The target is phosphoheptose isomerase.

Target sequence: MKEIIKESINLKNNLLDDDELISNILKAVNVIVSSIKLGKKLLIAGNGGSAADSQHIAAELIGRLNIKDRNPIPAIALTTDSSILTAVSNDFGFEFVFEKQLQALANPGDVFLVISTSGNSINLINAVKKSKNLGIISIALLGKDGGILKDLVDIPIIVKHDNTQRIQEAHILIEHIICELVEQRISLIQL

Starting binder: MEEAIRAVERGELTPDNMRFILDHYDPNDDEAQELYRRLFIIFANGEPIPEELKRALIEYLRSLQ

Structure prediction before any mutation:
């Protein structure tokens, strides 16, 4: 048990020294803020634990994080409607569950955030490829070596580690950082 | 359109300029989409527009007139 806790601590300590990762987190915040200011929205997708992360981010933005009386920030998790997920999977294939939703819901200037510990999930790869035809900007929270997605998205954020659970712990930290900074930046404008 | 072209030339884009470009570019043109995505990231981060991007974007915007 203590060794697992130490591994998680050490991974987070390594984030402090990863200048590229920190720079790309800031770029991601800037892009999301600019998109929201233009009247656009955030669309979020991931599989398994990263699907839970997707709706977590949407809840933080639509509800609130630290600022009590701000306006909702528009965000949609593409991971929650079981009727959509099962219908698309059954009729077209699981590899299309996020792509189909992007086609229906995205507008030019929206931001698509994908969350993948491997960077190789086919349904996310398909969705990111589709996003390039929709005029939307893609951001990825990735793990390991970033997989295929690191080269497809506009802004890759790579947690360099091999263990999925350790990566997901770092992903939720980065997700909270992004939400907090976005909330602060948007709320200052509303004042 | 002329205002957006001038803003790109000056390298001084406003949110209104970005909104105008977003509303008028052809989303089915792969080159235009790439130019827009690059420009948006530069704008969001407050970076100078590279000269090759300025020329490509101005050429594209003029082709829409």
């Amino acid at each position: 048990m203590k060794e697992i806790i130490k591994e998680s601590i050490n991974l987070k300590n390594n984030l402090l020294d990863d200048d590229e990762l920190i720079s790309n987190i800031l770029k991601a915040v800037n892009v999301i803020v600019s998109s929201i200011k233009l009247g656009k929205k955030l669309l979020i997708a991931g599989n398994g634990g990263s699907a839970a992360d997707s709706q977590h981010i949407a809840a933080e933005l639509i509800g609130r994080l630290n600022i009590k009386d701000r306006n909702p920030i528009p965000a949609i998790a593409l991971t929650t409607d079981s009727s959509i997920l099962t219908a698309v999977s059954n009729d077209f294939g699981f590899e299309f569950v996020f792509e189909k939703q992007l086609q229906a819901l995205a507008n030019p200037g929206d931001v698509f955030l994908v969350i993948s510990t491997s960077g190789n999930s086919i349904n996310l790869i398909n969705a990111v490829k589709k996003s390039k035809n929709l005029g939307i900007i893609s951001i990825a929270l990735l793990g390991k070596d970033g997989g295929i997605l690191k080269d497809l998205v506009d802004i890759p954020i790579i947690v360099k580690h091999d263990n999925t659970q350790r990566i997901q712990e770092a992903h939720i930290l980065i997700e909270h950082i992004i939400c907090e900074l976005v909330e602060q930046r948007i709320s200052l404008i509303q004042l | 359109m002329e205002e957006a072209i001038r803003a790109v030339e000056r390298g001084e884009l406003t949110p209104d300029n970005m909104r105008f470009i977003l509303d008028h570019y052809d989303p089915n043109d792969d080159e235009a989409q790439e130019l827009y995505r690059r420009l948006f990231i530069i704008f969001a981060n407050g970076e100078p527009i590279p000269e090759e991007l300025k020329r490509a974007l101005i050429e594209y915007l003029r082709s829409l007139q």

All structures and binding outcomes here are computational estimates, and none has been measured.

## Round 1: P15A, R37Y, N45S

Binder P15 grazes target L38. Binder R37 salt-bridges target D154 and hydrogen-bonds to the K132 backbone, while binder N45 hydrogen-bonds to target N30. Predicted affinity after these mutations is reduced, so the starting design remains the incumbent. No reliable pose emerges. Losing the salt bridge may contribute, but no single mutation can be blamed.

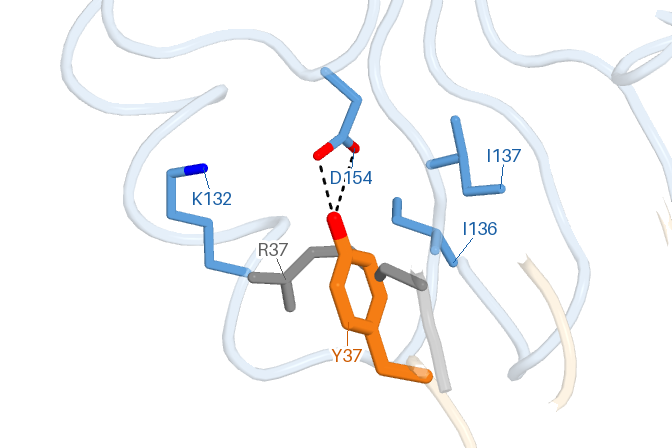
R37Y beside target K132, I137 and D154, with the old side chain gray, the new one orange and target residues blue. Here and below, any dashes link polar atoms that lie close in one sampled model; the text counts only contacts that most of the models share.

## Round 2: F40L

F40, on the binder's third helix, rests against target V31, S34, S35, L38 and I137. The model suggests that F40L leaves affinity lower than before, and the incumbent stays. The variant cannot be placed with confidence. In this background, the smaller leucine probably covers the largely hydrophobic patch less well.

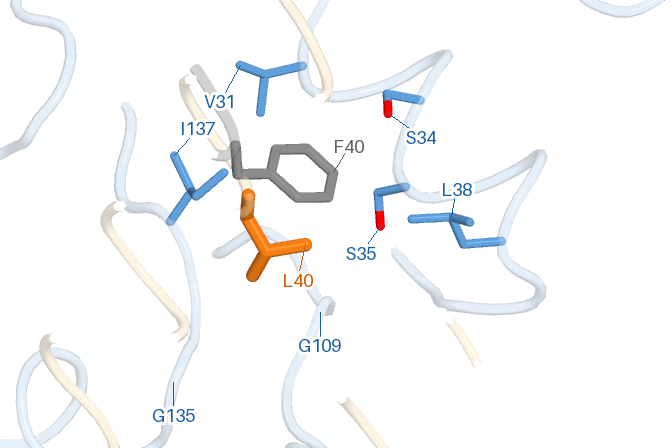
F40L among target V31, S34, L38 and I137.

## Round 3: R19E, F40Q, N45Y

Binder R19 leans on target L38, binder F40 covers the hydrophobic patch, and binder N45 meets target K27 and N30. The predicted binding verdict is strongly unfavorable, and the mutations are dropped. The pose is uncertain, though burying a polar glutamine against nonpolar side chains is a plausible cost.

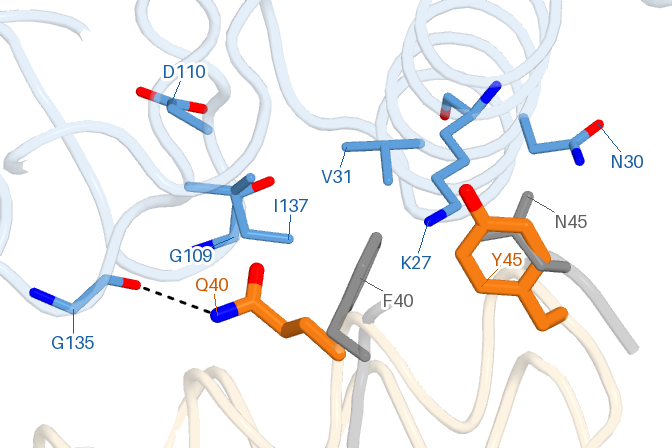
F40Q and N45Y with target K27, N30, V31 and I137.

## Round 4: Q33E, R37Q, F40V

Binder Q33 hydrogen-bonds to the backbone of target N133, binder R37 pairs with target D154, and binder F40 spans the patch around target I137. Relative to the incumbent, computed affinity decreases sharply, so nothing is kept. No dependable pose is found. Removing a salt bridge while shrinking a hydrophobic side chain may leave the third helix poorly anchored.

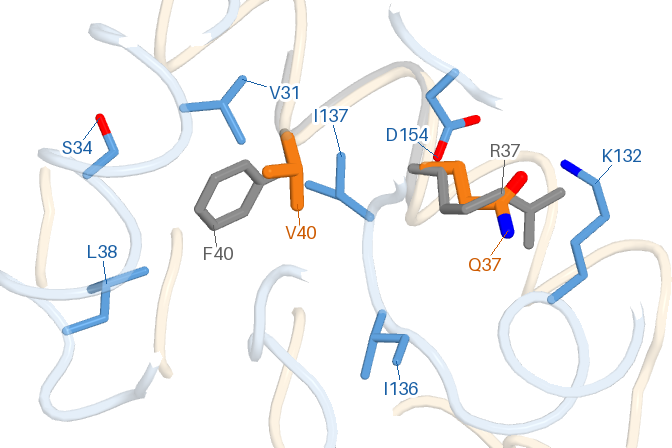
F40V and R37Q laid onto the earlier pose, near target V31, L38, I137 and D154.

## Round 5: P15D, N45Q

P15, on the binder's second helix, scarcely reaches target L38, while binder N45 touches target K27 and hydrogen-bonds to N30. Predicted affinity after this pair is improved, making it the new incumbent.

Binder D15 forms a salt bridge with target K37 and contacts L38. Binder Q45 retains the bond to target N30 and adds one to the K27 backbone. Complementary charge, glutamine's longer reach, or both could explain the gain.

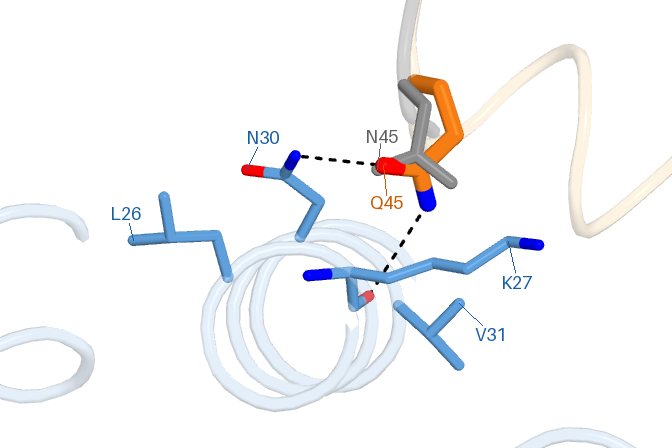
N45Q beside target K27, N30 and V31.

## Round 6: D15P, I41L, Q45N

These mutations revert binder D15 and Q45, which engage target K37, K27 and N30, and replace binder I41, which lies against target I137 and D154. The model puts affinity far lower than before, and the incumbent holds.

The salt bridge to target K37 and the bond to its K27 backbone disappear, and binder R37 loses its bond to target K132. Binder L41 keeps isoleucine's partners, so the polar losses offer the likelier explanation, although I41L may also matter.

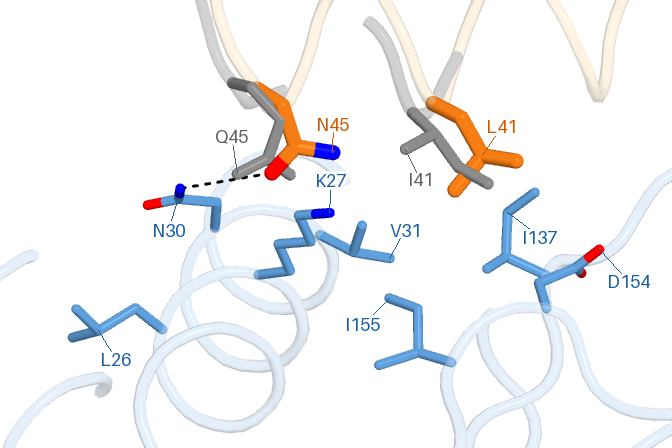
Q45N and I41L with target K27, N30, I137 and D154.

## Round 7: Q33N

In the incumbent, binder Q33 touches target N133 without hydrogen-bonding to it. For Q33N, the computed verdict is favorable, and the mutation is carried forward.

Binder N33 bonds to the backbone of target N133 and contacts G135. Binder L22, Y36 and R37 gain contacts with target K40, G109 and G135, respectively, although binder D15 leaves target L38 and the bond to target K132 is lost. The shorter amide probably fits this loop more closely.

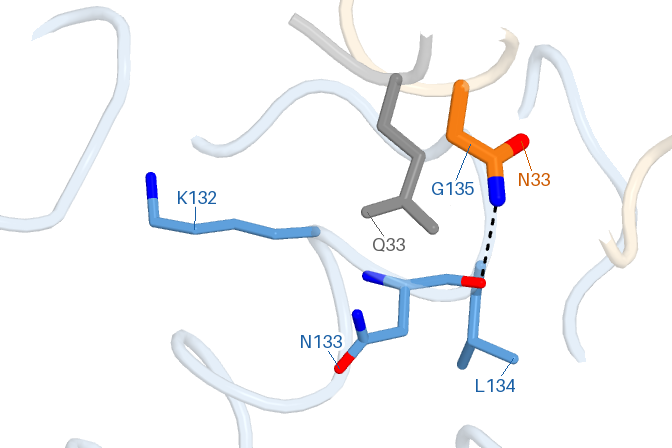
Q33N beside target N133, L134 and G135.

## Round 8: D30K, Y36F, F40L

Along the third helix, binder D30 hydrogen-bonds to target N133, binder Y36 touches target G109, and binder F40 covers the hydrophobic patch. Against the incumbent, predicted affinity increases, and all three mutations are adopted.

Binder K30 only brushes target N133, binder F36 has no consistent partner, and binder L40 retains just target I137. Binder D15 regains target L38, but these mostly thinner contacts do not explain the gain. F40L alone was unfavorable in round 2, so its companions may outweigh its cost, or the altered background may accommodate it.

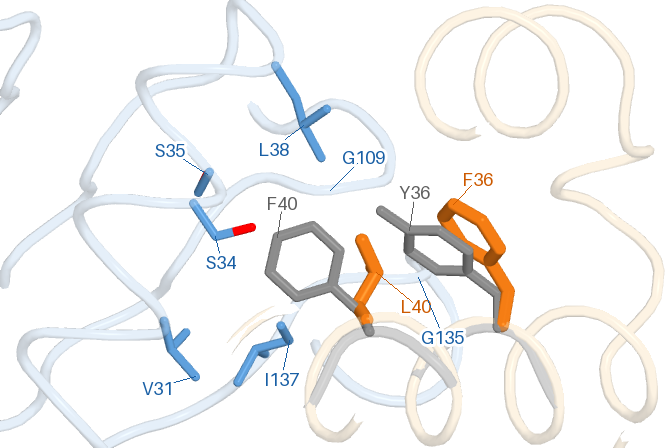
F40L and Y36F with target V31, L38, G109 and I137.

## Round 9: L22V, Y25I, I41Y

Binder L22 touches target P108 and G109, the binder's loop residue Y25 also meets P108, and binder I41 contacts target I137 and D154. Modelled affinity after these mutations is improved, and the variant becomes the incumbent.

Binder V22 sits against target K40 and P108, binder I25 keeps P108, and binder Y41 reaches target I155. Binder N33, F36 and R37 pick up target L134, G109 and I137, respectively, though some other contacts lapse. Smaller side chains by the loops and a longer one by the strand may together seat the binder better.

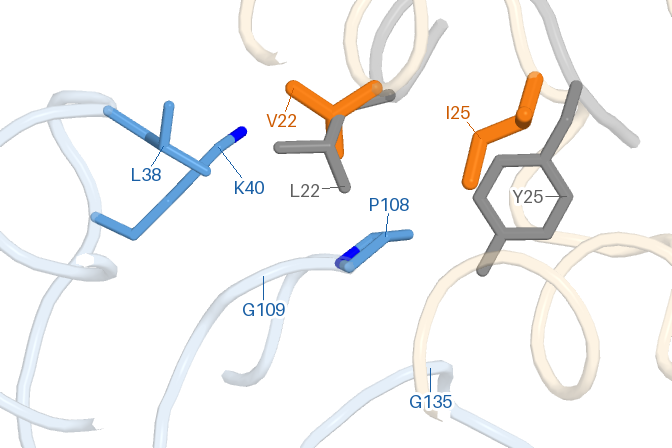
L22V and Y25I beside target K40, P108 and G109.

## Round 10: M18Y, R19I, R37I

Binder M18 and R19 contact target L38, and R19 also bonds to the backbone of target K37. Binder R37 lies along target G135 to I137 and pairs with D154. The model suggests much lower affinity than before, so the incumbent stays.

The binder adopts a different pose: its Y18 lacks a steady contact, its I19 meets target R185, and its I37 meets target K40 and G109. The arginines' polar bonds probably helped set the original orientation.

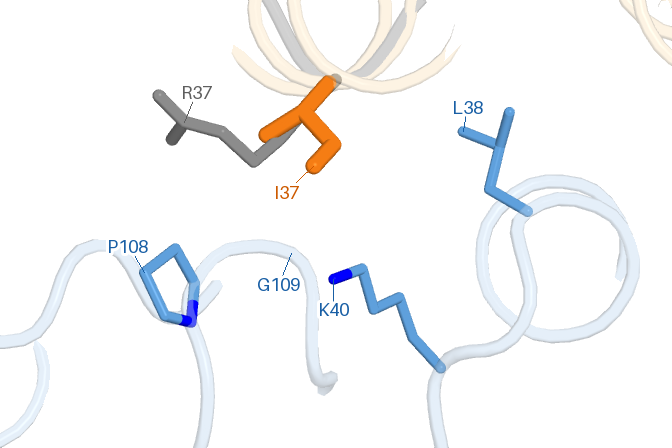
R37I near target K40 and G109, with the old binder laid onto the new pose.

## Round 11: N33D, F36I, L40A

Binder N33 bonds to the backbone of target N133. Binder F36 and L40 touch target G109, with L40 also reaching target I137. The predicted verdict on this set is strongly unfavorable, and it is discarded.

Binder D33 loses the hydrogen bond, while I36 and A40 hardly reach the target. Aspartate lacks asparagine's hydrogen-bond donor, and the smaller hydrophobic residues probably leave gaps. A new salt bridge from binder D23 to target K40 apparently cannot compensate.

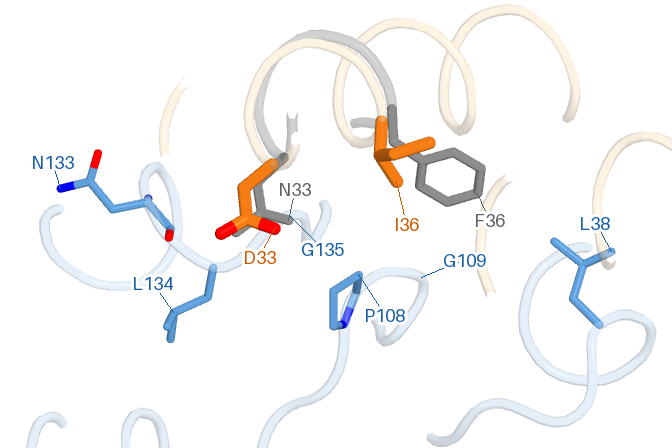
N33D and F36I with target P108, G109, N133 and G135.

## Round 12: K30T, R37L, Y41W

Binder K30 contacts target N133, binder R37 pairs with target D154, and binder Y41 rests on target I155. With the incumbent as reference, computed affinity decreases steeply, and the mutations are dropped.

The pose shifts, taking binder L37 to target L38 and K40, and binder W41 to target G135 and I137. Binder T30 has no stable partner, and binder N33 loses its backbone bond. As in round 10, movement accompanies a hydrophobic replacement of R37, suggesting that the arginine holds the helix in register.

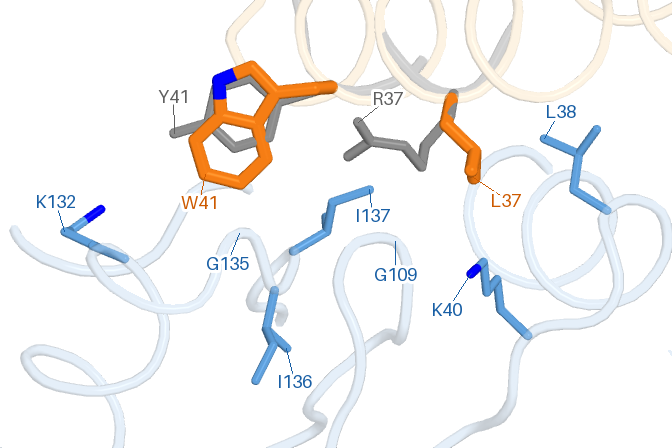
R37L and Y41W near target L38, K40, G135 and I137, with the old binder laid onto the new pose.

## Round 13: I25E, N33D, F43I

Binder I25 lies against target P108, binder N33 bonds to target N133, and binder F43 skims target S34. Predicted affinity after these mutations is greatly reduced, leaving the incumbent in place.

Binder E25 still touches target P108, but binder D33 loses the backbone bond and I43 makes no lasting contact. Binder R37 and L40 both leave target I137. The missing donor and a charge beside nonpolar proline are both plausible costs.

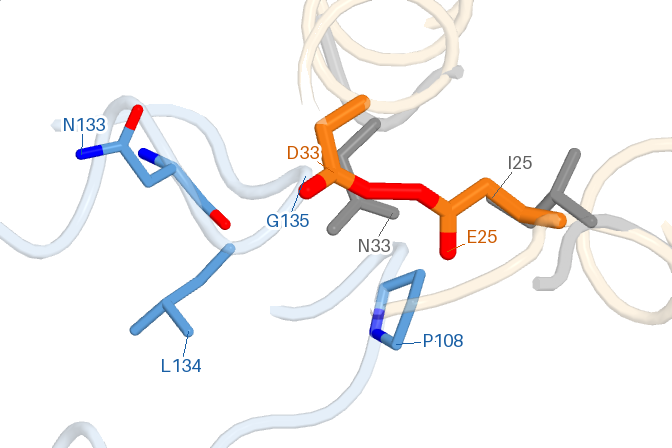
N33D and I25E with target P108, N133 and G135.

## Round 14: R19V, Y41V

Binder R19 bonds to the backbone of target K37 and touches L38, while binder Y41 contacts target I155. The model suggests that the valines leave affinity lower than before, so neither is kept.

Binder V19 retains target L38, but its side chain cannot hydrogen-bond. Binder V41 trades target I155 for I137 and D154. Lost reach at either position could account for the decline.

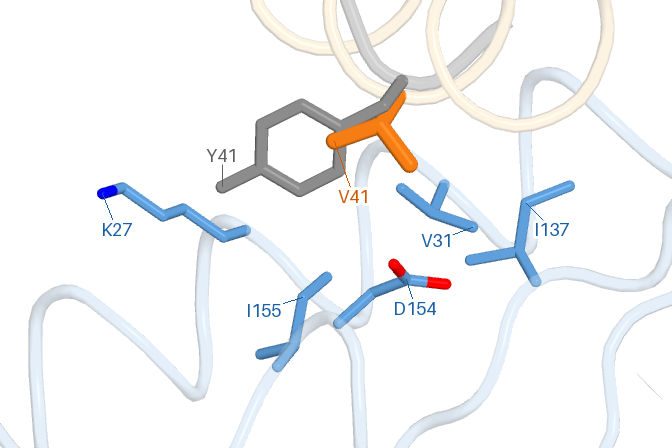
Y41V beside target I137, D154 and I155.

## Round 15: M18F, F36Y, L40K

Binder M18 touches target L38, binder F36 meets target G109, and binder L40 contacts target G109 and I137. The computed binding verdict is strongly unfavorable, and the incumbent stands. Without a trustworthy pose the cause is uncertain, but burying lysine's charge in the hydrophobic patch is a likely penalty.

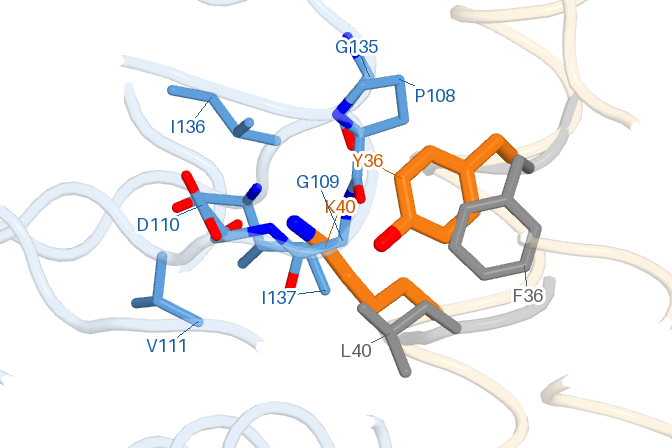
L40K and F36Y laid onto the earlier pose, near target P108, G109 and I137.

## What the predictions favor

The best design comes from round 9 and carries P15D, L22V, Y25I, D30K, Q33N, Y36F, F40L, I41Y and N45Q. Its interface is modelled with confidence, and its predicted binding is far better than the starting design's.

Final binder: MEEAIRAVERGELTDDNMRFIVDHIDPNDKEANELFRRLLYIFAQGEPIPEELKRALIEYLRSLQ

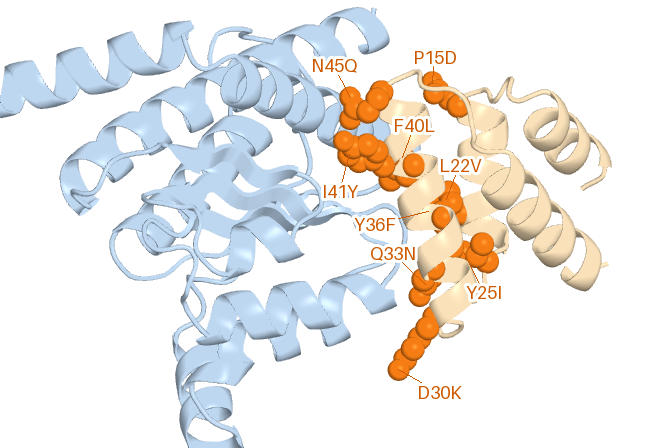
The final complex, with the target pale blue, the binder pale orange and side chains that differ from the start as orange spheres.

The predictions favor well-placed polar bonds around a nonpolar center. The clearest single gain is asparagine at binder position 33, bonding to the backbone of target N133. Evidence from combined mutations supports binder R37 opposite target D154, binder D15 and R19 engaging target K37, and binder Q45 reaching target K27 and N30.

For packing, the favored design sets binder M18 on target L38, compact hydrophobic residues at binder 22 and 25 against target P108, binder F36 and L40 over the surface at target G109 and I137, and binder Y41 on target I155.

The predictions argue against aspartate at binder 33, uncharged replacements at 37, and small, polar or charged residues at 40, although each was tried only alongside other mutations. Whether leucine or phenylalanine serves better at binder 40 may depend on the surrounding sequence.